# Fitting a minibinder to the strands of CsgC

The binder covers a patch of β-strands and adjoining loops on the curli assembly protein CsgC from Mesorhizobium, where hydrophobic side chains mingle with polar and charged ones. All structures and binding outcomes here are computed, not measured.

Target sequence: MSIKPHFFAALAPVLLSTASEASMSDQVISGEILDNRITACGVSIDDGQMATLRPFIETSANISGIFRVSVTKRSVSGTSMMNQDNAFSAGSLGNVRLVVDRPSKLSIQMIVNDADGRALCRLAAEIDLKPAEVRT

Starting binder, 75 residues: SLLEKLEKALKEFEDKKKNKGEITLVVKMPMKEEDFLQVFKFFKKHGVDVAIYEGDSTPPDTFFLNLSPLQKSSQ

The predicted pose of the binder on its target:
């Protein structure tokens, strides 16, 4: 119990849409919405030398639950796999980030369930991460 | 220091190399993008692939390193 601060209030919903991802490296992989309380869900990918993946849902409802993310990374260096389960509350998946190197090919699977076990969002996608932008 | 933590993580991974898959190790220290790059370069040179998961802490100082052996790396 003390290991899992399952209730430290998700930060304010910063989420409003940073509307402006001028960067080509900023992309959003949309998930399948499985519940009408969810207006959007998926994984966003930030620009940078490393790829930073941020799972998200968008909702006005005060939903709590658990989300699970599985990422298989394939690169010239080899293959690795990561699985994470995280609690969430207040309609936000929080500031969870997954950092992977570039270039690589990712197979991402995510499922988001509310506290009653209802599926809210599901994602299965394959993504080619390009080499980091060169800044000579 | 980051290097000391990475060397410890590598040793733990090598000691458990006969396990059937990835090993997740916890690193507690603040890290920024330059540090992530160093982590990836370090493990790659030792034939170990890594993915980093950052927990939802404030400030972010808890990172999970998913380490796995490289399947077909020639290094």
């Amino acid at each position: 119990m003390s290991i899992k601060p399952h209730f430290f209030a998700a930060l304010a919903p910063v989420l409003l849409s940073t509307a402006s991802e001028a960067s080509m490296s900023d992309q959003v992989i949309s998930g399948e919405i499985l519940d009408n309380r969810i207006t959007a869900c998926g994984v966003s990918i930030d620009d940078g030398q490393m790829a930073t993946l941020r799972p998200f849902i968008e909702t006005s409802a005060n939903i709590s639950g658990i989300f699970r993310v599985s990422v298989t990374k394939r690169s010239v260096s080899g293959t690795s796999m990561m699985n994470q389960d995280n609690a969430f509350s207040a309609g936000s998946l929080g500031n969870v980030r997954l950092v992977v190197d570039r270039p690589s090919k990712l197979s991402i699977q995510m499922i988001v369930n509310d506290a009653d076990g209802r599926a809210l969002c599901r994602l299965a996608a394959e993504i080619d991460l390009k080499p980091a932008e060169v800044r000579t | 220091s980051l290097l000391e933590k990475l060397e410890k993580a590598l040793k733990e991974f090598e000691d458990k190399k006969k396990n059937k898959g990835e090993i997740t190790l916890v690193v507690k220290m603040p890290m920024k993008e330059e540090d992530f790059l160093q982590v990836f370069k370090f493990f790659k040179k030792h034939g170990v692939d890594v993915a980093i998961y950052e927990g939802d802490s404030t400030p972010p100082d808890t990172f999970f390193l998913n380490l796995s052996p490289l399947q077909k790396s020639s290094q």

Every mutation is in the binder. Each candidate is built from, and compared with, the reference: the best design so far, initially the starting one.

## 1. Glu22Ile/Asp49Tyr

Problem: Binder Glu22 grazes target residues 81–83, while Asp49 forms a salt bridge with target Lys73 and a hydrogen bond with Ser80. Would Glu22Ile/Asp49Tyr hurt binding?

Solution: Yes, it is predicted to hurt, and the complex cannot be modelled reliably. Tyrosine cannot preserve the salt bridge, a possible cause, but either mutation could be responsible.

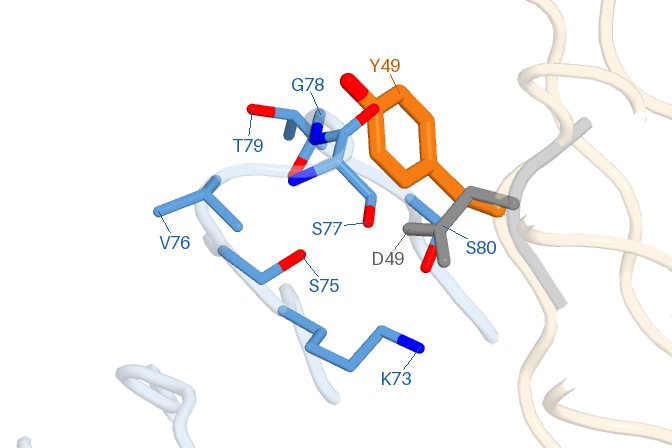
Asp49Tyr, overlaid on the reference pose near Lys73 and Ser80, with the old side chain gray, the new one orange and target residues blue. These views use one predicted model apiece and draw its polar contacts as dashes; the description keeps to bonds found in a majority of the models.

## 2. Glu54Ile

Problem: Binder Glu54 holds target Arg97 through backbone hydrogen bonding, side-chain contact and a salt bridge. What would you expect Glu54Ile to do to binding strength?

Solution: Probably weaken it, according to the prediction. No trustworthy pose emerges, so the reason is uncertain; a branched, nonpolar side chain may be a poor neighbour for arginine.

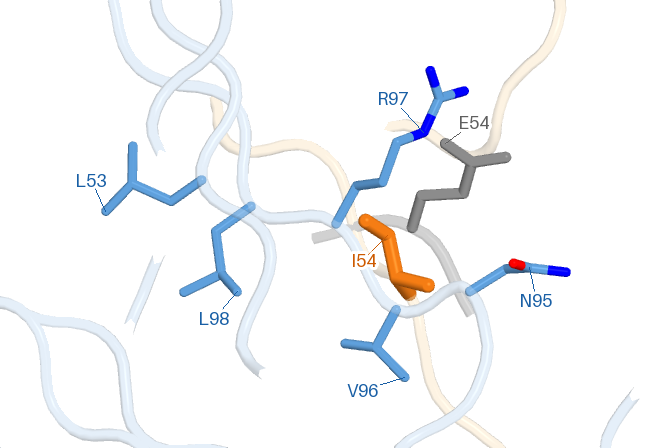
Glu54Ile, overlaid on the reference pose near target Val96, Arg97 and Leu98.

## 3. Glu33Tyr/Tyr53Arg

Problem: Binder Glu33 hydrogen-bonds to the backbone of target Gln49. Binder Tyr53 lies against target Met82, Gln84, Val96 and Leu98 and hydrogen-bonds to Asn86. Any benefit from Glu33Tyr/Tyr53Arg?

Solution: None; the pair is a predicted liability, and the binder's placement becomes uncertain. Arginine may suit that partly hydrophobic patch poorly, though its effect cannot be separated from Glu33Tyr's.

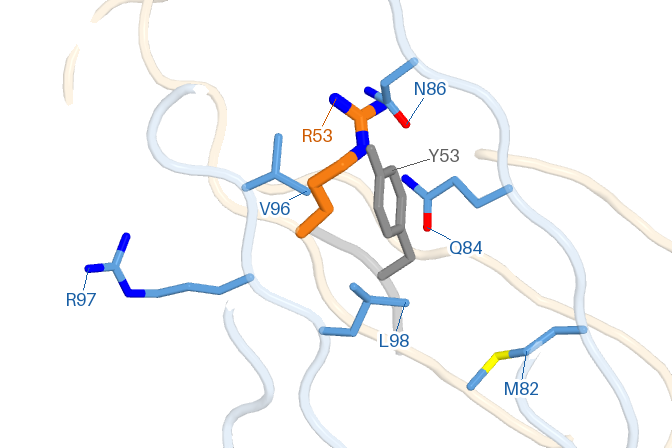
Tyr53Arg beside target Met82, Gln84, Asn86 and Val96.

## 4. Glu54His

Problem: Binder Glu54 pairs with target Arg97 by both backbone and charge. If we introduce Glu54His, should we expect improvement?

Solution: No, expect no meaningful change. Histidine gives up the salt bridge but keeps the backbone bonding and still leans against Arg97. The charge pair therefore seems dispensable, and its loss alone is unlikely to explain the isoleucine result.

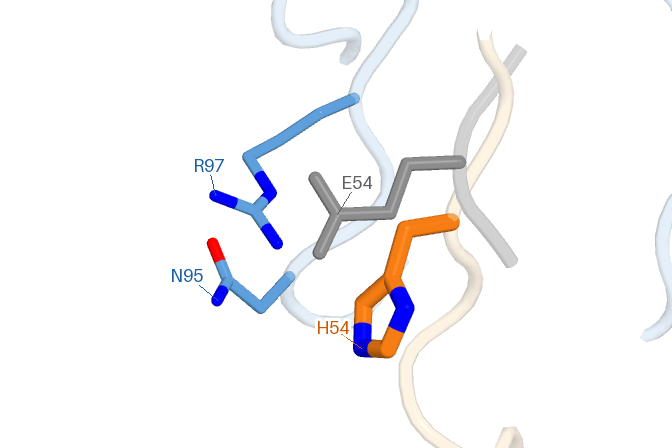
Glu54His beside target Asn95 and Arg97.

## 5. Glu54Asp/Leu70His

Problem: Binder Glu54 engages target Arg97, and binder Leu70 rests against target Ser77. Is Glu54Asp/Leu70His affinity-enhancing, affinity-reducing or affinity-neutral?

Solution: Affinity-neutral, as modelled. The shorter aspartate keeps the backbone bonding and salt bridge with less side-chain contact, while His70 adds a hydrogen bond to Ser77's backbone. Small gains and losses may cancel.

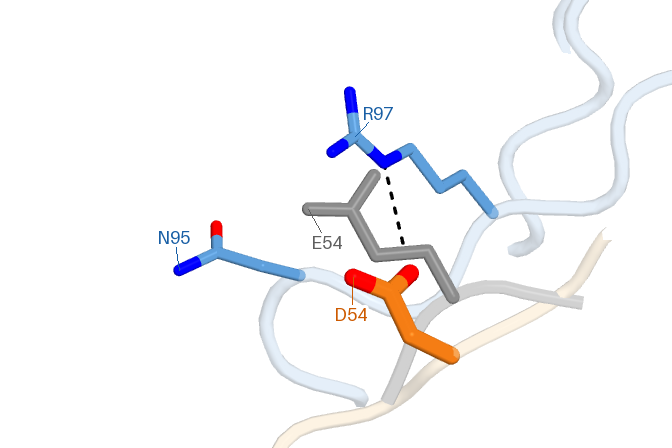
Glu54Asp beside target Asn95 and Arg97.

## 6. Asp56Thr

Problem: In a binder loop, Asp56 touches target Gly94 and hydrogen-bonds to the backbone of Asn95. Would binding be better or worse after Asp56Thr?

Solution: Neither; it is predicted to be similar. Threonine settles against target Asn86 and Val96 instead, apparently an even trade.

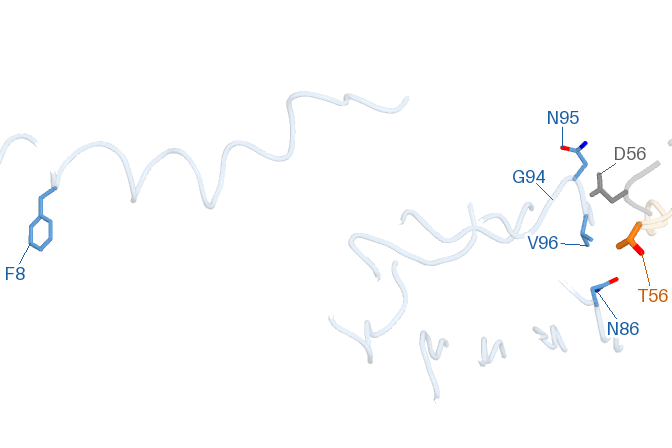
Asp56Thr among target Asn86, Gly94, Asn95 and Val96.

## 7. Ala51Met/Gln71Glu

Problem: Ala51, on the binder's second strand, hardly reaches target Ser80, Met82 and Val99. Binder Gln71 skims target Gly78. Would Ala51Met/Gln71Glu hurt binding?

Solution: No, it is predicted to help greatly, and both mutations enter the reference. Met51 nestles among target Lys73, Ser80, Met81, Met82 and Val100, while Glu71 only brushes residues 76–78. The long, flexible methionine plausibly fills space that alanine leaves empty, although neither mutation is tested alone.

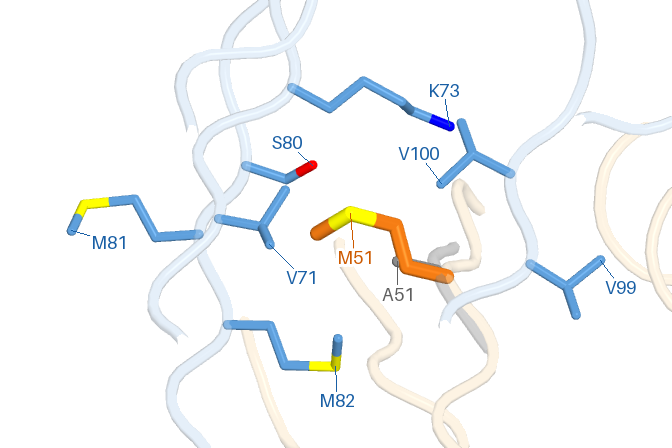
Ala51Met among target Lys73, Ser80, Met81, Met82 and Val100.

## 8. Tyr53Gln/Glu71Gln

Problem: Binder Tyr53 spans target Met82, Gln84, Asn86, Val96 and Leu98, while Glu71 lightly touches target residues 76–78. What would you expect from Tyr53Gln/Glu71Gln?

Solution: Probably weaker binding, by the prediction. Gln53 touches and hydrogen-bonds to Gln84 alone, and Gln71 just grazes Ser77. Losing the ring's broad coverage is a plausible cause, but the reversal at 71 may contribute.

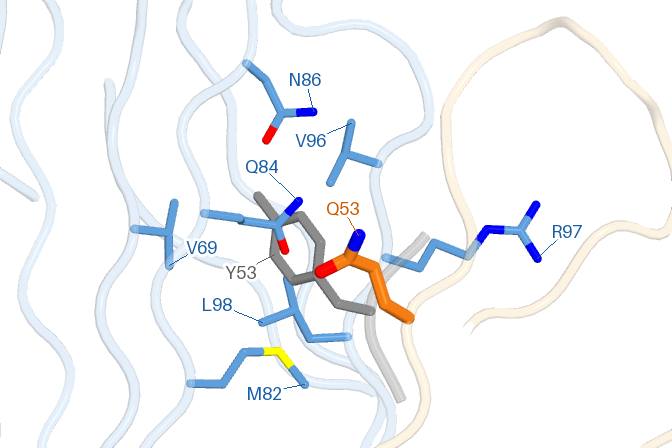
Tyr53Gln near target Met82, Gln84, Asn86, Val96 and Leu98.

## 9. Gly55Asn

Problem: Binder Gly55, just before Asp56, makes slight contact with target Asn86 and Val96. Any benefit from Gly55Asn?

Solution: No predicted benefit, and no harm. Asparagine makes the same faint contacts, though binder Tyr53 lies less closely against Asn86. This version of the loop seems able to accommodate it.

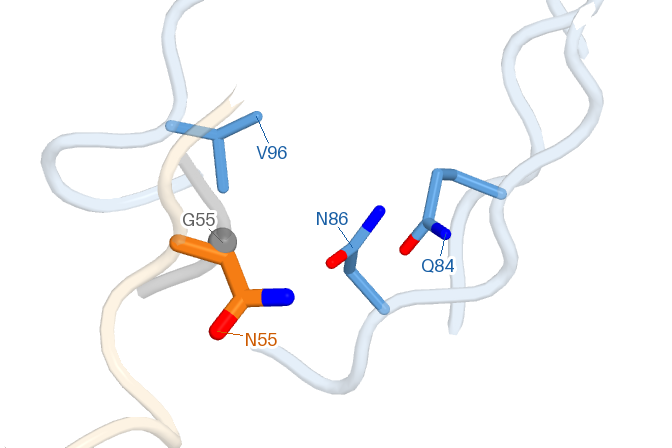
Gly55Asn near target Gln84, Asn86 and Val96.

## 10. Phe64Leu

Problem: Phe64, on the binder's third strand, rests against target Gln84. If we introduce Phe64Leu, should we expect improvement?

Solution: No, expect little change. The smaller leucine scarcely reaches Gln84, suggesting that this contact contributes little.

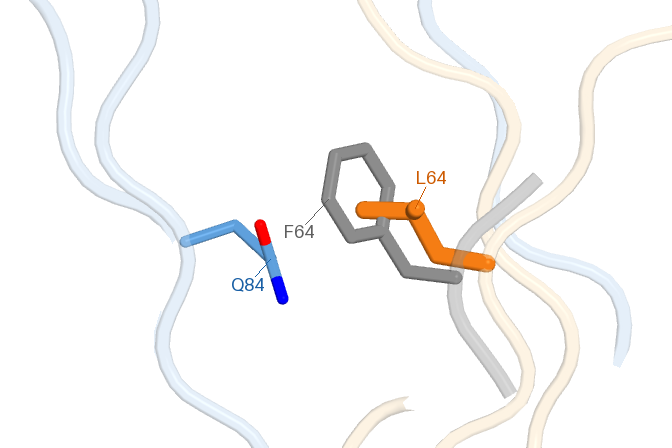
Phe64Leu beside target Gln84.

## 11. Phe64Tyr

Problem: Phe64Tyr adds a hydroxyl to the binder ring that touches target Gln84. Does it enhance affinity, reduce it or neither?

Solution: It is computed to be affinity-neutral. Tyrosine makes no consistent target contact, further evidence that position 64 is peripheral.

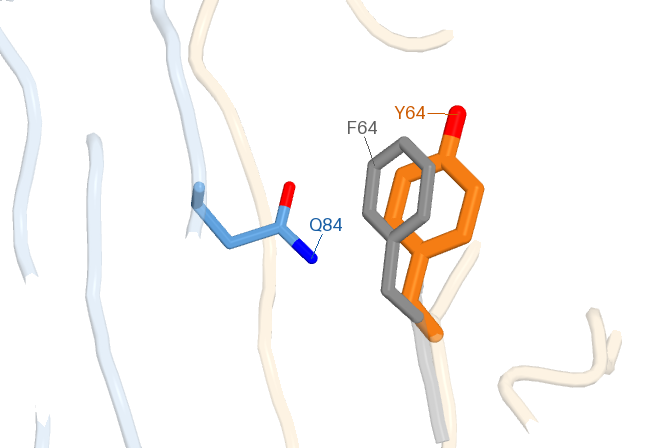
Phe64Tyr near target Gln84.

## 12. Phe40Met/Asp49Lys

Problem: Phe40, on the binder's second helix, covers target Met50, Val99, Val100 and Asp101. Binder Asp49 bonds with target Lys73 and Ser80 but sits near the like-charged Asp101. Better or worse after Phe40Met/Asp49Lys?

Solution: Far worse, the prediction says. Met40 keeps the hydrophobic partners but loses Asp101, and Lys49 merely rests against Ser80. The salt bridge disappears, as does the backbone hydrogen bond from binder Val50 to Lys73. Reversing the charge beside Lys73 probably loosens this end of the strand, though the lost ring may matter too.

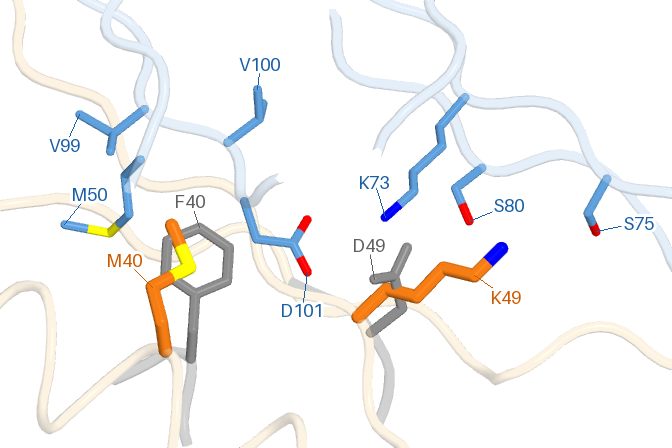
Phe40Met/Asp49Lys near target Met50, Lys73, Ser80, Val99 and Asp101.

## 13. Asp56Pro

Problem: Binder Asp56 contacts target Gly94 and the backbone of Asn95. Would Asp56Pro hurt binding?

Solution: No, it is predicted to help, and it joins the reference. Proline tucks among target Phe67, Asn86, Phe88, Leu93 and Val96, and binder Ser57 gains a hydrogen bond to the backbone of target Ala87. The nonpolar ring reaches a hydrophobic cluster that threonine largely misses, and it may also stiffen the loop in a useful shape.

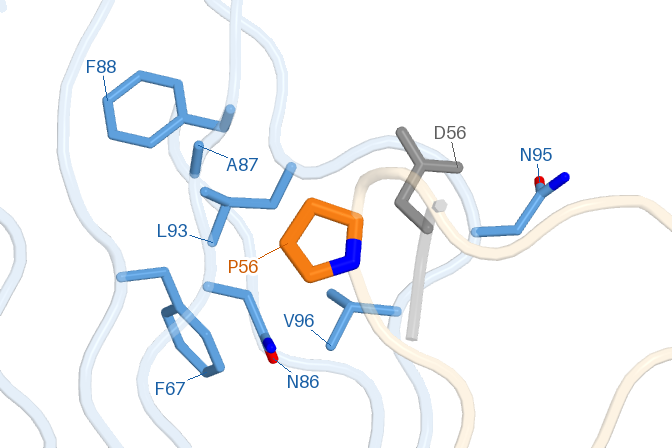
Asp56Pro among target Phe67, Asn86, Phe88, Leu93 and Val96.

## 14. Lys72Arg

Problem: Binder Lys72 only skims target Ser77. What would you expect Lys72Arg to do to binding strength?

Solution: Probably nothing, as modelled. Arginine keeps the charge and finds no lasting partner on the target, so the position seems to lie outside the working interface.

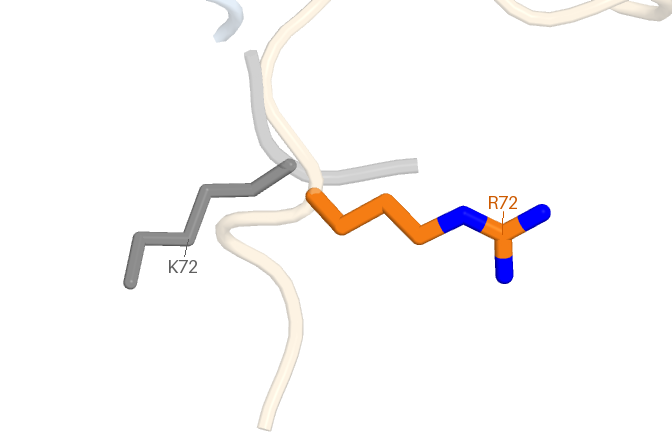
Lys72Arg, with no target residue close enough to be drawn.

## 15. Gly55Tyr

Problem: Binder Gly55, now followed by Pro56, brushes target Asn86, Asn95 and Val96. Any benefit from Gly55Tyr?

Solution: None; it is a large predicted liability. Tyrosine lies against Asn86, but binder Pro56 loses target Phe88, Ser57 loses its bond to Ala87, and Glu22 loses contact with Met81. The bulky ring probably pushes the loop out of position.

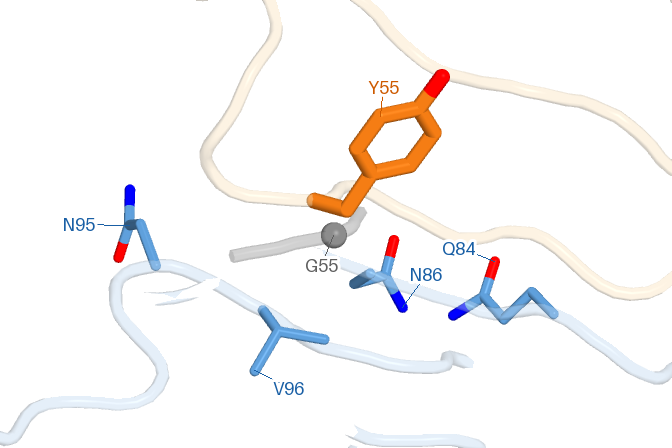
Gly55Tyr near target Gln84, Asn86, Asn95 and Val96.

## 16. Gly55Asn with Pro56

Problem: Binder Gly55 lightly touches target Asn86, Asn95 and Val96. If we introduce Gly55Asn with Pro56 in place, should we expect improvement?

Solution: No, expect a decline. Asn55 hydrogen-bonds to Asn86, but binder Pro56 loses target Phe88 and Leu93, and Met51 loses Leu98. The same mutation is neutral beside Asp56, so seating the proline may depend on glycine's small size or backbone freedom.

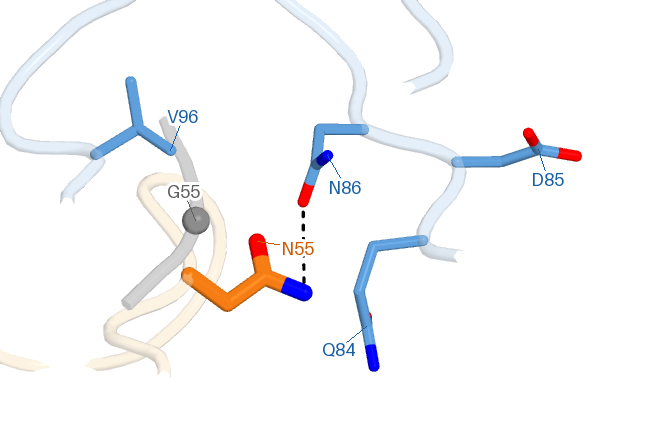
Gly55Asn near target Gln84, Asp85, Asn86 and Val96.

## 17. Phe63Arg

Problem: Phe63, on the binder's third strand, just reaches target Arg97. Is Phe63Arg affinity-enhancing, affinity-reducing or affinity-neutral?

Solution: Affinity-reducing, in the prediction. It brings a second positive charge close to Arg97. Binder Glu33 gains a salt bridge with that target arginine, but Pro56 loses Phe88 and Leu93. Repulsion may shift the binder enough to disturb the loop.

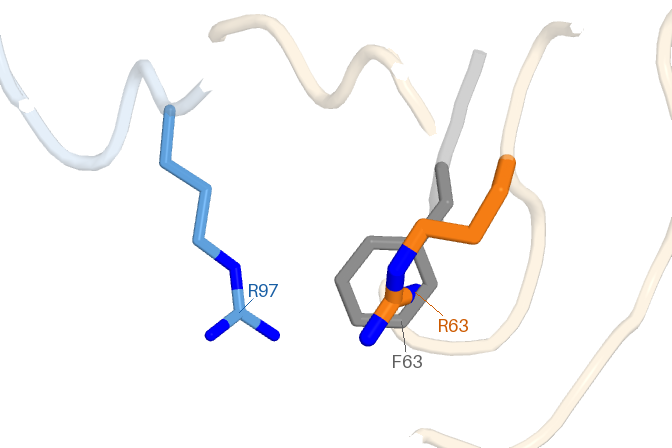
Phe63Arg beside target Arg97.

## 18. Gly55Asn/Ser57Lys

Problem: Binder Gly55 grazes target Asn86, Asn95 and Val96, and binder Ser57 hydrogen-bonds to the backbone of target Ala87. Better or worse after Gly55Asn/Ser57Lys?

Solution: Worse, as computed. Asn55 hydrogen-bonds to Asn86, and Lys57 leans on it too, giving up Ala87. Binder Tyr53 loses its Asn86 hydrogen bond and its Val96 contact, and Pro56 loses Phe67. The new side chains may crowd out better contacts. Gly55Asn alone already causes a decline, so lysine's share is unclear.

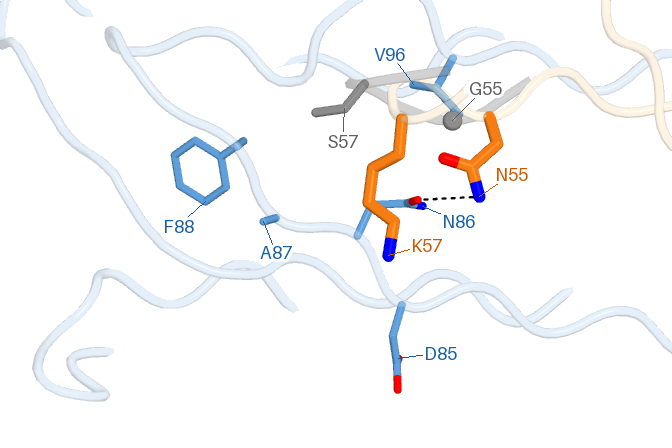
Gly55Asn/Ser57Lys near target Asn86, Ala87, Phe88 and Val96.

## What the target asks of a binder

The best design is candidate 13, carrying Ala51Met/Asp56Pro/Gln71Glu. Its interface is modelled with confidence, and it is predicted to bind far better than the starting design.

Final binder: SLLEKLEKALKEFEDKKKNKGEITLVVKMPMKEEDFLQVFKFFKKHGVDVMIYEGPSTPPDTFFLNLSPLEKSSQ

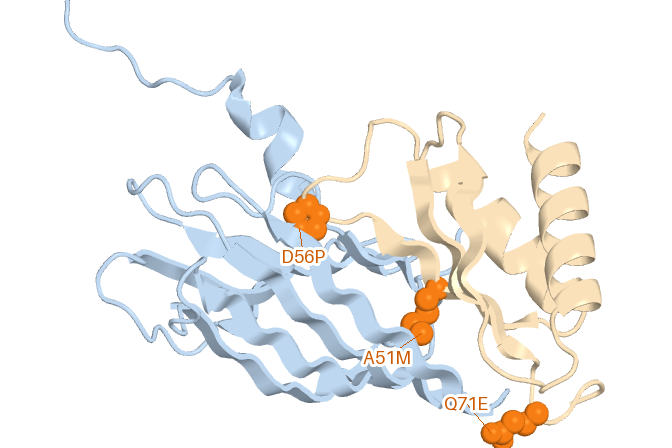
The whole final complex, with the target pale blue, the binder pale orange and side chains that differ from the start as orange spheres.

The predictions favor a binder strand whose backbone bonds to the target, from positions 50, 52 and 54 to Lys73, Val99 and Arg97 respectively. Along it, they favor aspartate at 49 facing target Lys73, a long hydrophobic methionine at 51 reaching Met81, Met82 and Val100, and tyrosine at 53 spanning Met82, Gln84 and Val96. Binder Phe40 covers the hydrophobic patch around target Met50 and Val99. These four positions are tested only in paired mutations, so their individual weights remain uncertain, as does that of Glu71, which ends up backbone-bonded to target Ser77.

In the following loop, the favored sequence is Gly55, Pro56 and Ser57, with proline seated against target Phe67, Phe88, Leu93 and Val96. Binder position 54 accepts the polar side chains tried, with or without negative charge, and positions 64 and 72 tolerate conservative swaps.

The predictions argue against isoleucine at 54, replacing the glycine before Pro56, and positive charge at 63 beside target Arg97. With less certainty, they also argue against giving up the acid at 49 or the rings at 40 and 53.